# Minibinder replacements against a bacterial PIN domain protein

The target was a PIN domain-containing protein from bacteria.

Target sequence: MEFLVDSSVWVALFLDFDTQHEKAARAISHINGPIFTPYCVIVEVATVLAYKHSKAQADAFLGYLSENRDIALIENVIEEEIMFYRSITKNVSFTDSSLIFLAKKLDARLITFDLELARIAKSM

Starting binder sequence: DVDERLRAAVDALDREAFLDLLREELDEAKREKDEDRFGRIASKFLSRANKFYAKVVEKDNSEDAKREAARLFVDYFDIMRTYYQ

A model of the two together, with the target as the first chain:
Amino acid sequence: MEFLVDSSVWVALFLDFDTQHEKAARAISHINGPIFTPYCVIVEVATVLAYKHSKAQADAFLGYLSENRDIALIENVIEEEIMFYRSITKNVSFTDSSLIFLAKKLDARLITFDLELARIAKSM
Amino acid sequence: DVDERLRAAVDALDREAFLDLLREELDEAKREKDEDRFGRIASKFLSRANKFYAKVVEKDNSEDAKREAARLFVDYFDIMRTYYQ
């Protein structure tokens, strides 16, 4: 089974003052396969950690990705992601749309705190 | 005292002491079937792993030192996965 973890889950993992920190730790603990990590997630998480905490914390996240054998760093497929976003009428962010698309394309389970997003990714 | 031992492990940059203490705490929480304690352990140790990383980088900014410090997060999550299985 392959997984795709939403930016908000990663952020919660690496911010100890985040109210969802414990929930994120539990969610990651249940993952038993490769985690696909696209560039859009990396950019968002590293940026948020640097802003809300420190550059050192963003470095720690990036170091974790580099050292964890279960992380599969993947590139975004920008043209396909743009076409997918423009093809749907649902009012979602571009990043959320990209995660839906990538979850379907890679046959990966989307791990997110957003139950509606997870439902959409599974049904589409 | 768990907090004192954890601080000492971080101050000494002693990853084995850090990981051993994590395992001890998780074993106790599992025996008690205390899911709330499990969450508190996860949060506390991840926070201290962050401080461990920052302390390493402050002392030695080499790529090797950063790589070894980042592996603490990998080990932390591997241990946490064992508890849930």

All structures and outcomes here were computed by a structure prediction model, not measured, and real binding may differ.

## Round 1: Tyr84→Gln

The replacement Tyr84→Gln, near the end of the binder's helix 4, was predicted to weaken binding. The model could not reliably place either version on the target, so there were no contacts to explain the result. The starting design remained the baseline.

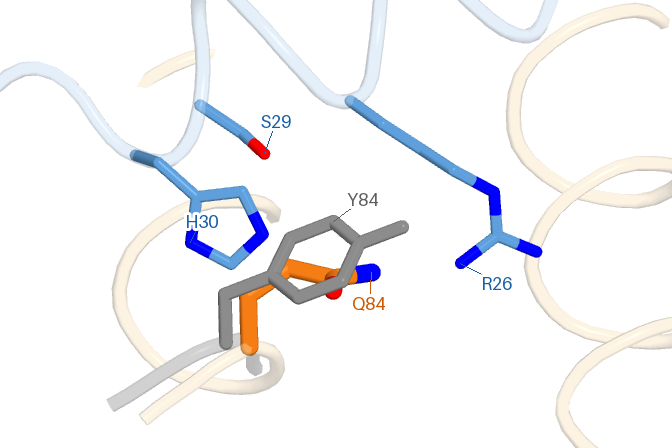
Tyr84→Gln near target Arg26, Ser29 and His30, with the old side chain in gray, the new one in orange and the target's residues in blue. These views use one predicted model apiece and draw its polar contacts as dashes; the text goes by what most predictions agree on, which may be fewer bonds.

## Round 2: Phe77→Leu

With Phe77→Leu in helix 4, predicted affinity fell. An aromatic ring gave way to a smaller hydrophobic side chain, but neither version docked reliably, leaving the cause unknown. Phe77 was kept.

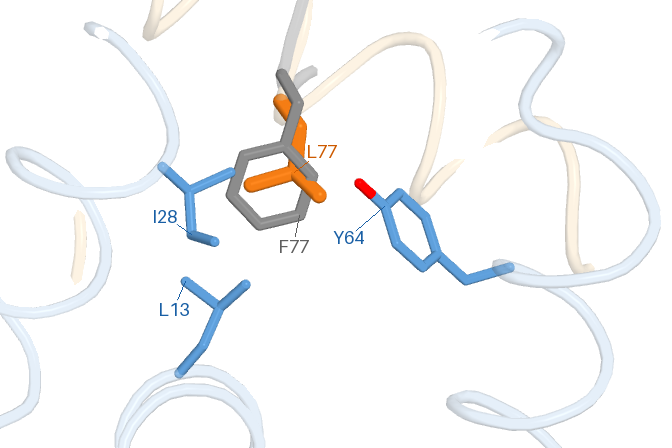
Phe77→Leu with target Leu13, Ile28 and Tyr64.

## Round 3: Leu26→Ala, Leu46→Met and Tyr84→Gln

Together, Leu26→Ala in helix 2, Leu46→Met in helix 3 and Tyr84→Gln in helix 4 came out ahead in the prediction. The previously unsettled binder now had a defined position on the target. Met46 lay against target Leu13, Phe14 and His21, a largely hydrophobic patch suited to a long, flexible side chain. Gln84 rested on target His30 and hydrogen-bonded to it, while Ala26 made no lasting contact.

Gln84 alone had been unfavorable in round 1, suggesting that at least one of the other replacements was needed, but none could be credited individually. All three entered the baseline.

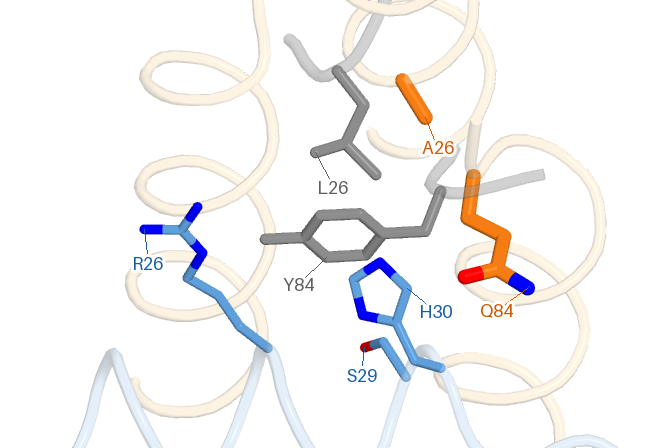
Tyr84→Gln and Leu26→Ala, shown with target Arg26, Ser29 and His30.

## Round 4: Arg81→Ile

Predicted affinity fell with Arg81→Ile in helix 4. The arginine had touched target Ile31 and formed a salt bridge with target Asp70, both in loops. Isoleucine lay against target Ser29 and Asn32 instead. Trading a charge pair for a hydrophobic group among polar neighbors probably accounted for the loss, and Arg81 stayed.

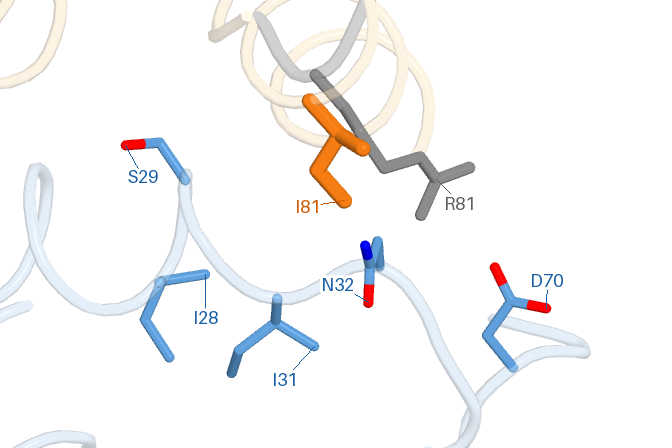
Arg81→Ile among target Ile28, Ser29, Ile31, Asn32 and Asp70.

## Round 5: Asp36→Asn

Asp36→Asn in helix 3 came out behind in the prediction. The aspartate had only grazed target Glu22. Asparagine brushed both Glu22 and target Arg26, and binder Arg40 gained a backbone hydrogen bond with Glu22. These contacts did not explain the decline. The baseline kept Asp36.

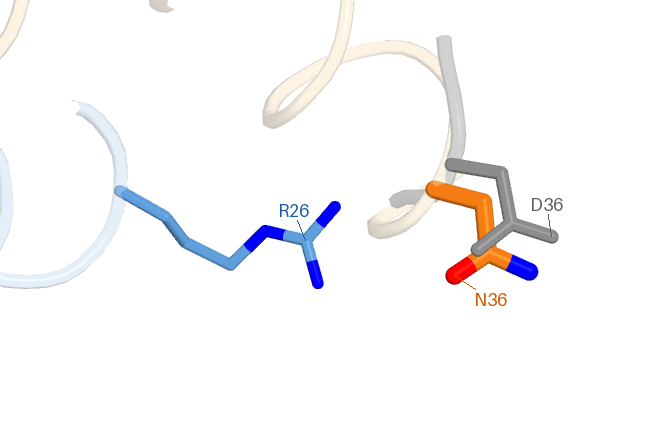
Asp36→Asn beside target Arg26.

## Round 6: Ala42→Val, Ser47→Lys and Phe73→Val

Combining Ala42→Val and Ser47→Lys in helix 3 with Phe73→Val in helix 4 was predicted to weaken binding greatly. In the baseline, Ala42 sat against target Ala25, Ser47 hydrogen-bonded to target Asp16, and Phe73 nestled among target Phe14, Ala60 and Tyr64. The variant had no dependable placement.

Crowding at position 42, a lost hydrogen bond at 47 or an underfilled hydrophobic site at 73 could each have contributed. None of the replacements was kept.

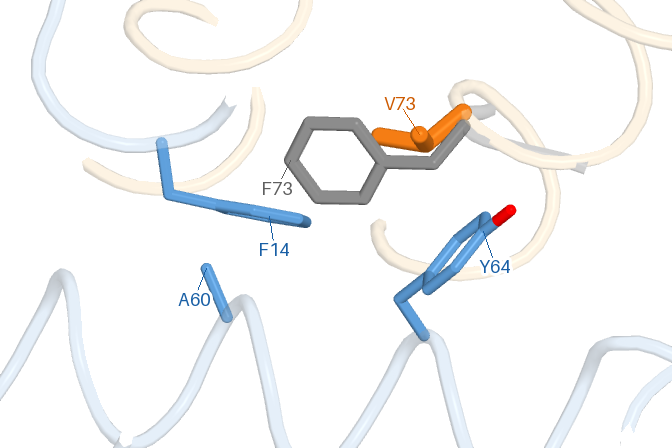
Phe73→Val with target Phe14, Ala60 and Tyr64.

## Round 7: Asn50→Asp

Predicted affinity fell sharply with Asn50→Asp in helix 3. Asparagine had hydrogen-bonded to target Gln57, whereas the aspartate variant could not be placed with any certainty. The two side chains are similar in shape, but aspartate is negative and cannot donate a side-chain hydrogen bond. With target Asp16 nearby, both differences may have mattered. Asn50 was retained.

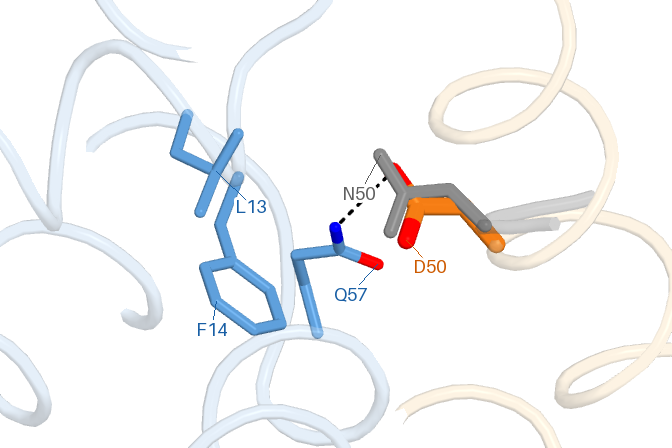
Asn50→Asp near target Leu13, Phe14 and Gln57.

## Round 8: Met46→Val

Met46→Val in helix 3 was predicted to weaken binding. Methionine had spanned target Leu13, Phe14 and His21, while the shorter valine reached only Leu13. Elsewhere, binder Arg40 gained a backbone hydrogen bond with target Glu22 and binder Asn50 settled against target Gln57, apparently without making up the loss. The patch seemed to need reach as well as hydrophobicity, and Met46 stayed.

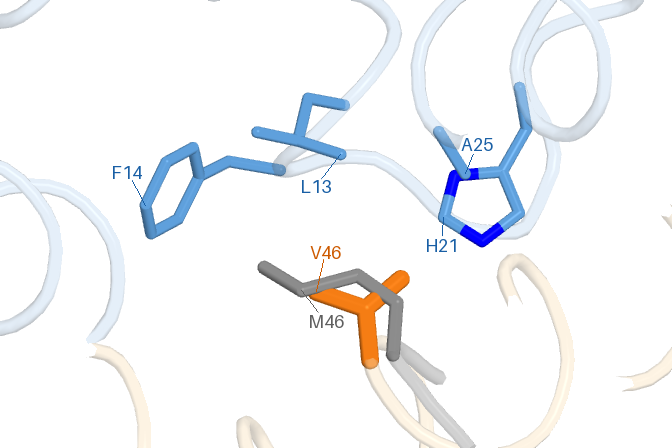
Met46→Val facing target Leu13, Phe14, His21 and Ala25.

## Round 9: Ala70→Pro, Arg71→Leu and Gln84→Arg

The helix 4 replacements Ala70→Pro, Arg71→Leu and Gln84→Arg came out far behind in the prediction. Ala70 had fitted against target Gly63, Arg71 had formed a salt bridge with target Glu67, and Gln84 had hydrogen-bonded to target His30. Afterward, the model found no clear binding arrangement.

Proline tends to disrupt helices and leucine cannot pair with a charge, but the individual effects could not be separated. The baseline was unchanged.

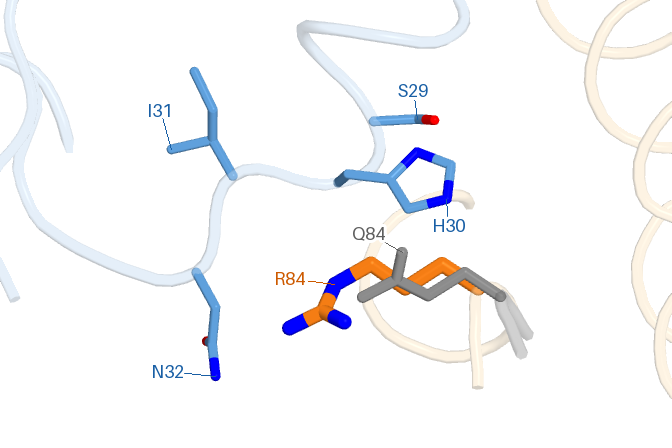
Gln84→Arg with target Ser29, His30, Ile31 and Asn32.

## Round 10: Arg40→Lys, Arg67→Tyr and Phe77→Asn

With Arg40→Lys in helix 3 and Arg67→Tyr and Phe77→Asn in helix 4, predicted affinity fell steeply. Arg40 had only skimmed target Glu22, but binder Arg67 had formed a salt bridge with target Glu67, and Phe77 had lain among target Leu13, Ile28 and Tyr64. The variant no longer docked reliably.

Removing a charge pair and putting a polar amide in a hydrophobic site were both plausible causes. All three replacements were dropped.

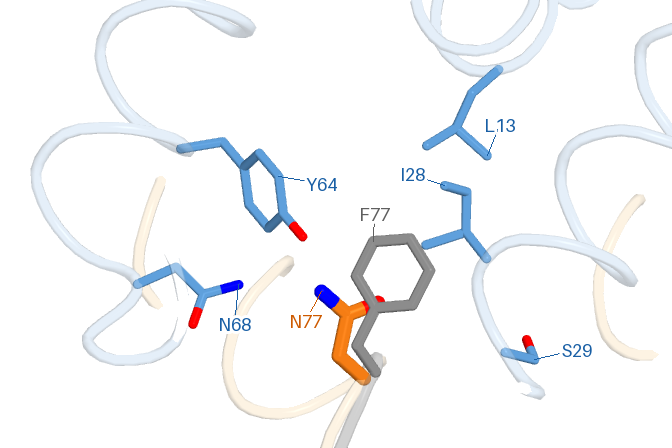
Phe77→Asn, overlaid on the earlier design's pose, with target Leu13, Ile28, Ser29, Tyr64 and Asn68.

## Round 11: Ser43→Ile

Ser43→Ile in helix 3 was predicted to weaken binding severely. Serine had sat against target Glu22 and made a backbone hydrogen bond with target His21. With isoleucine, the binder's position became uncertain. A bulky, branched side chain may not have fitted where the two proteins came so close, and Ser43 remained.

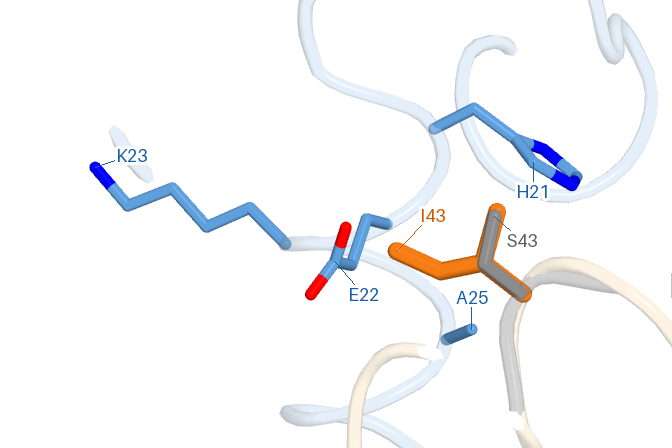
Ser43→Ile, overlaid on the earlier design's pose, near target His21, Glu22, Lys23 and Ala25.

## Round 12: Ser43→Asp

Ser43→Asp came out far behind in the prediction. Serine's contacts with target His21 and Glu22 again gave way to an unresolved complex. Aspartate could have been repelled by Glu22, but charge would not explain the isoleucine result. Limited room fitted both, since each is larger than serine. The baseline kept Ser43.

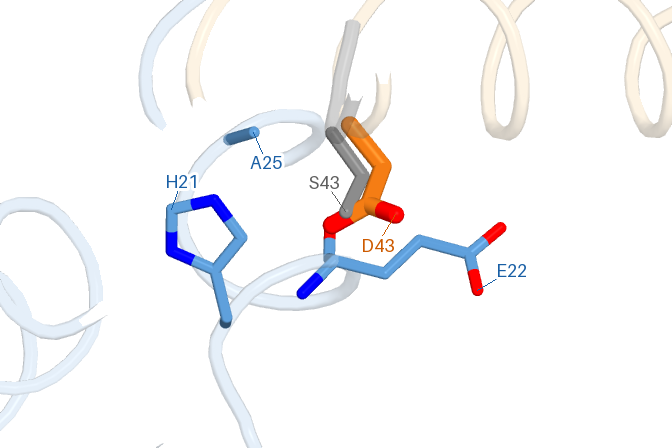
Ser43→Asp near target His21, Glu22 and Ala25.

## Round 13: Glu35→Asp

Glu35→Asp in helix 3 left predicted affinity essentially unchanged. Glutamate had made only glancing contact with target Arg26, while aspartate formed a salt bridge with it. A charge pair at the rim of an interface competes with water, which may be why it added nothing evident. Glu35 was kept.

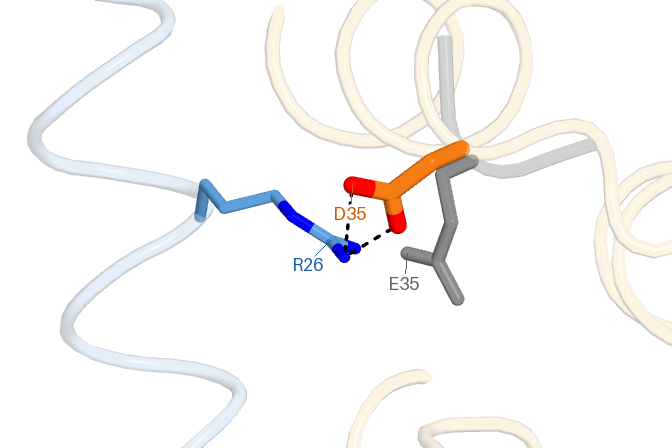
Glu35→Asp beside target Arg26.

## Round 14: Glu35→Tyr, Ala70→Ser and Tyr76→Asp

Glu35→Tyr in helix 3, together with Ala70→Ser and Tyr76→Asp in helix 4, brought a large fall in predicted affinity. Glu35 and Tyr76 had only brushed target Arg26 and Ala25, respectively, while Ala70 had rested on target Gly63. No reliable complex emerged for the variant.

Serine and aspartate favor helices less than alanine does, and losing the tyrosine ring might have disturbed the binder's own packing. The cause remained open, and the set was discarded.

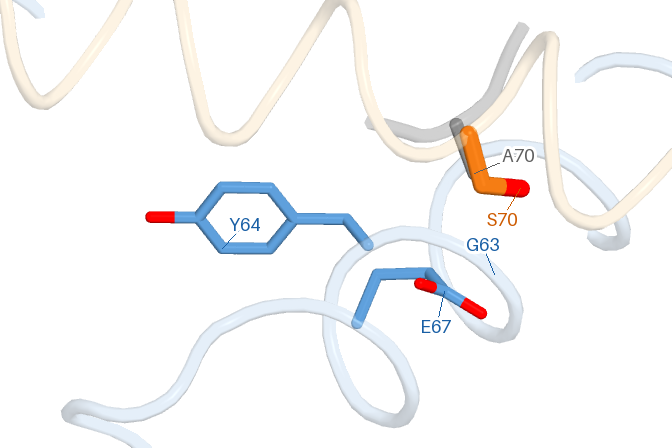
Ala70→Ser with target Gly63, Tyr64 and Glu67.

## Round 15: Phe73→Tyr

Predicted affinity rose with Phe73→Tyr in helix 4. Tyrosine kept the ring's contacts with target Phe14, Ala60 and Tyr64, and binder Asn50 gained a hydrogen bond to target Asp16. The added hydroxyl made no evident hydrogen bond to the target, so it may have acted indirectly, by adjusting the fit around Asn50. Tyr73 joined the baseline.

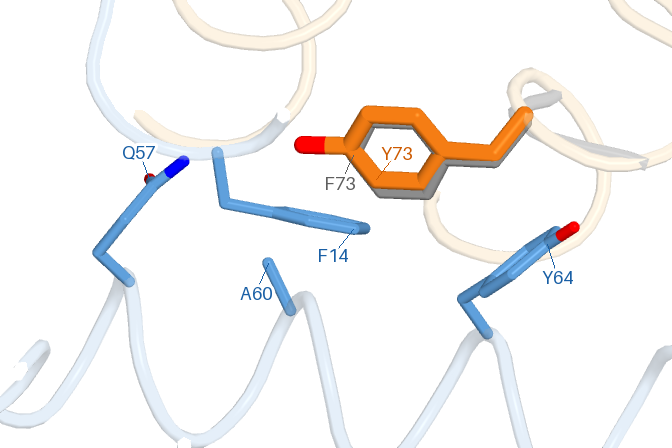
Phe73→Tyr among target Phe14, Gln57, Ala60 and Tyr64.

## Round 16: Ala54→Leu

Ala54→Leu in helix 3 was predicted to strengthen binding. Alanine had made no consistent contact with the target, whereas leucine reached target Ala56. The longer side chain probably extended the hydrophobic contact area while still suiting the helix. Leu54 was carried forward.

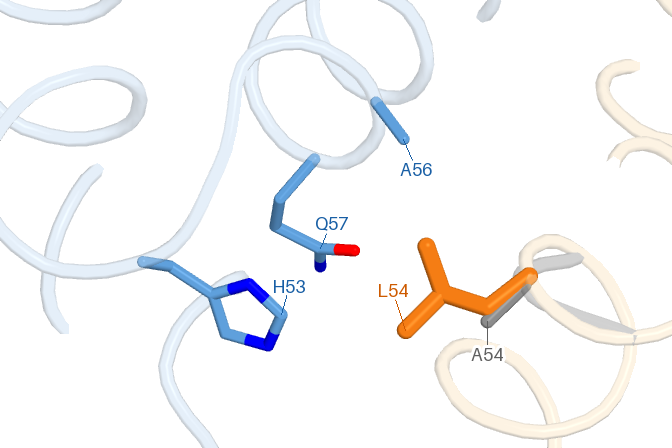
Ala54→Leu near target His53, Ala56 and Gln57.

## Round 17: Arg71→Gln

With Arg71→Gln in helix 4, the design came out behind in the prediction. Arginine had lain along target Glu67 and formed a salt bridge with it, but the shorter, neutral glutamine only grazed it. Both charge and reach appeared useful here, so Arg71 stayed.

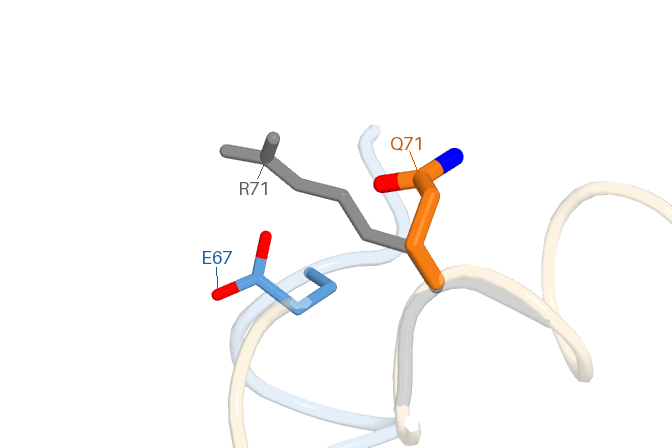
Arg71→Gln beside target Glu67.

## Round 18: Asp60→Ser

Asp60→Ser, in the loop between binder helices 3 and 4, came out about level in the prediction. Neither side chain made sustained contact with the target, which probably explained the indifference. Asp60 was retained.

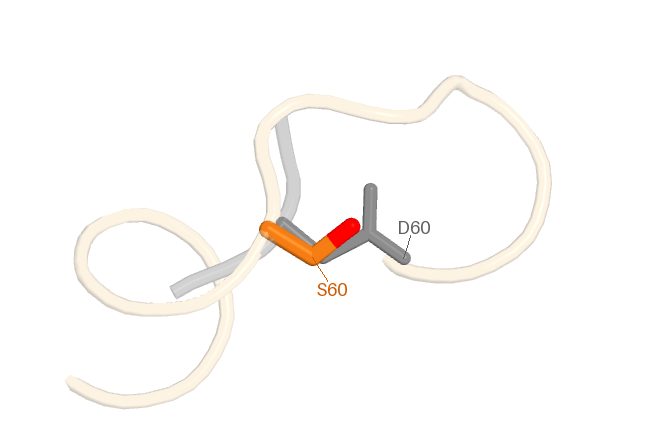
Asp60→Ser, with no target residue close enough to be drawn.

## Round 19: Gly39→Glu, Ser43→Met and Tyr53→Lys

Gly39→Glu, Ser43→Met and Tyr53→Lys, all in helix 3, were predicted to weaken binding drastically. Gly39 had lightly touched target Glu22 and Arg26, Ser43 had sat close against target His21 and Glu22, and Tyr53 had covered target Ala60. The model could not settle on a position for the variant.

The result agreed with a shortage of room at position 43, although a new negative charge near Glu22 or the lost ring at 53 could also have contributed. None of these replacements was adopted.

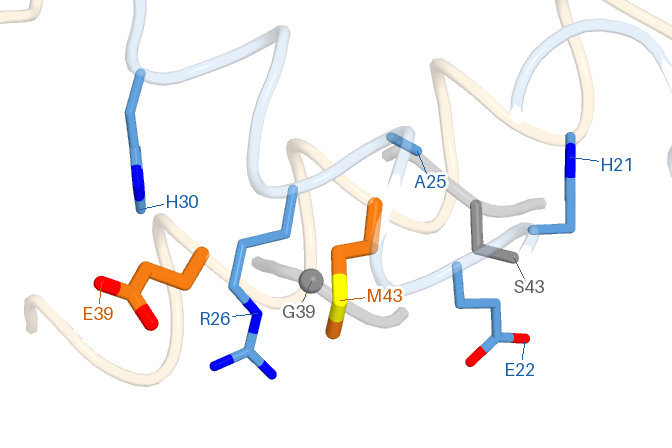
Ser43→Met and Gly39→Glu with target His21, Glu22, Ala25, Arg26 and His30.

## The final design

The best design was the baseline set in round 16, carrying Leu26→Ala, Leu46→Met, Ala54→Leu, Phe73→Tyr and Tyr84→Gln. It came out far ahead of the start in the prediction, with a well-defined interface formed by helices 3 and 4.

Final binder sequence: DVDERLRAAVDALDREAFLDLLREEADEAKREKDEDRFGRIASKFMSRANKFYLKVVEKDNSEDAKREAARLYVDYFDIMRTYQQ

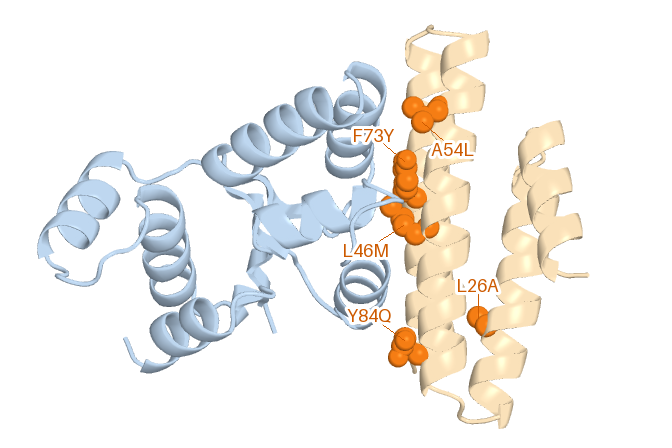
The whole final complex, with the target in pale blue, the binder in pale orange and the side chains that differ from the start as orange spheres.

## What the target wants from a binder

The predictions favored a hydrophobic center on the binder: a long Met46 against target Leu13, Phe14 and His21, an aromatic Tyr73 against target Phe14, Ala60 and Tyr64, and Phe77 against target Leu13, Ile28 and Tyr64. Leu54 extended this surface to target Ala56. Binder Tyr53 and Val74 added packing, and the small Ala42 and Ala70 fitted against target Ala25 and Gly63, though none of these four was tested alone.

Around that center, the predictions favored a small Ser43 beside target His21 and Glu22, and a neutral Asn50, which in the final model hydrogen-bonded to target Asp16, Gln57 and the backbone of Leu13. They also favored positive charges facing the target's acids, with Arg71 at target Glu67 and Arg81 at target Asp70. Binder Arg67 also paired with Glu67, Ser47 and Lys51 engaged target Asp16, and Gln84 hydrogen-bonded to target His30, but their separate contributions to this interface were not established.

The predictions argued against larger side chains at binder position 43, a negative charge at 50, smaller hydrophobic residues at 46 or 77, and neutralizing Arg71, Arg81 or Asp36. A new salt bridge at peripheral position 35 and a change in the loop at 60 brought no predicted gain.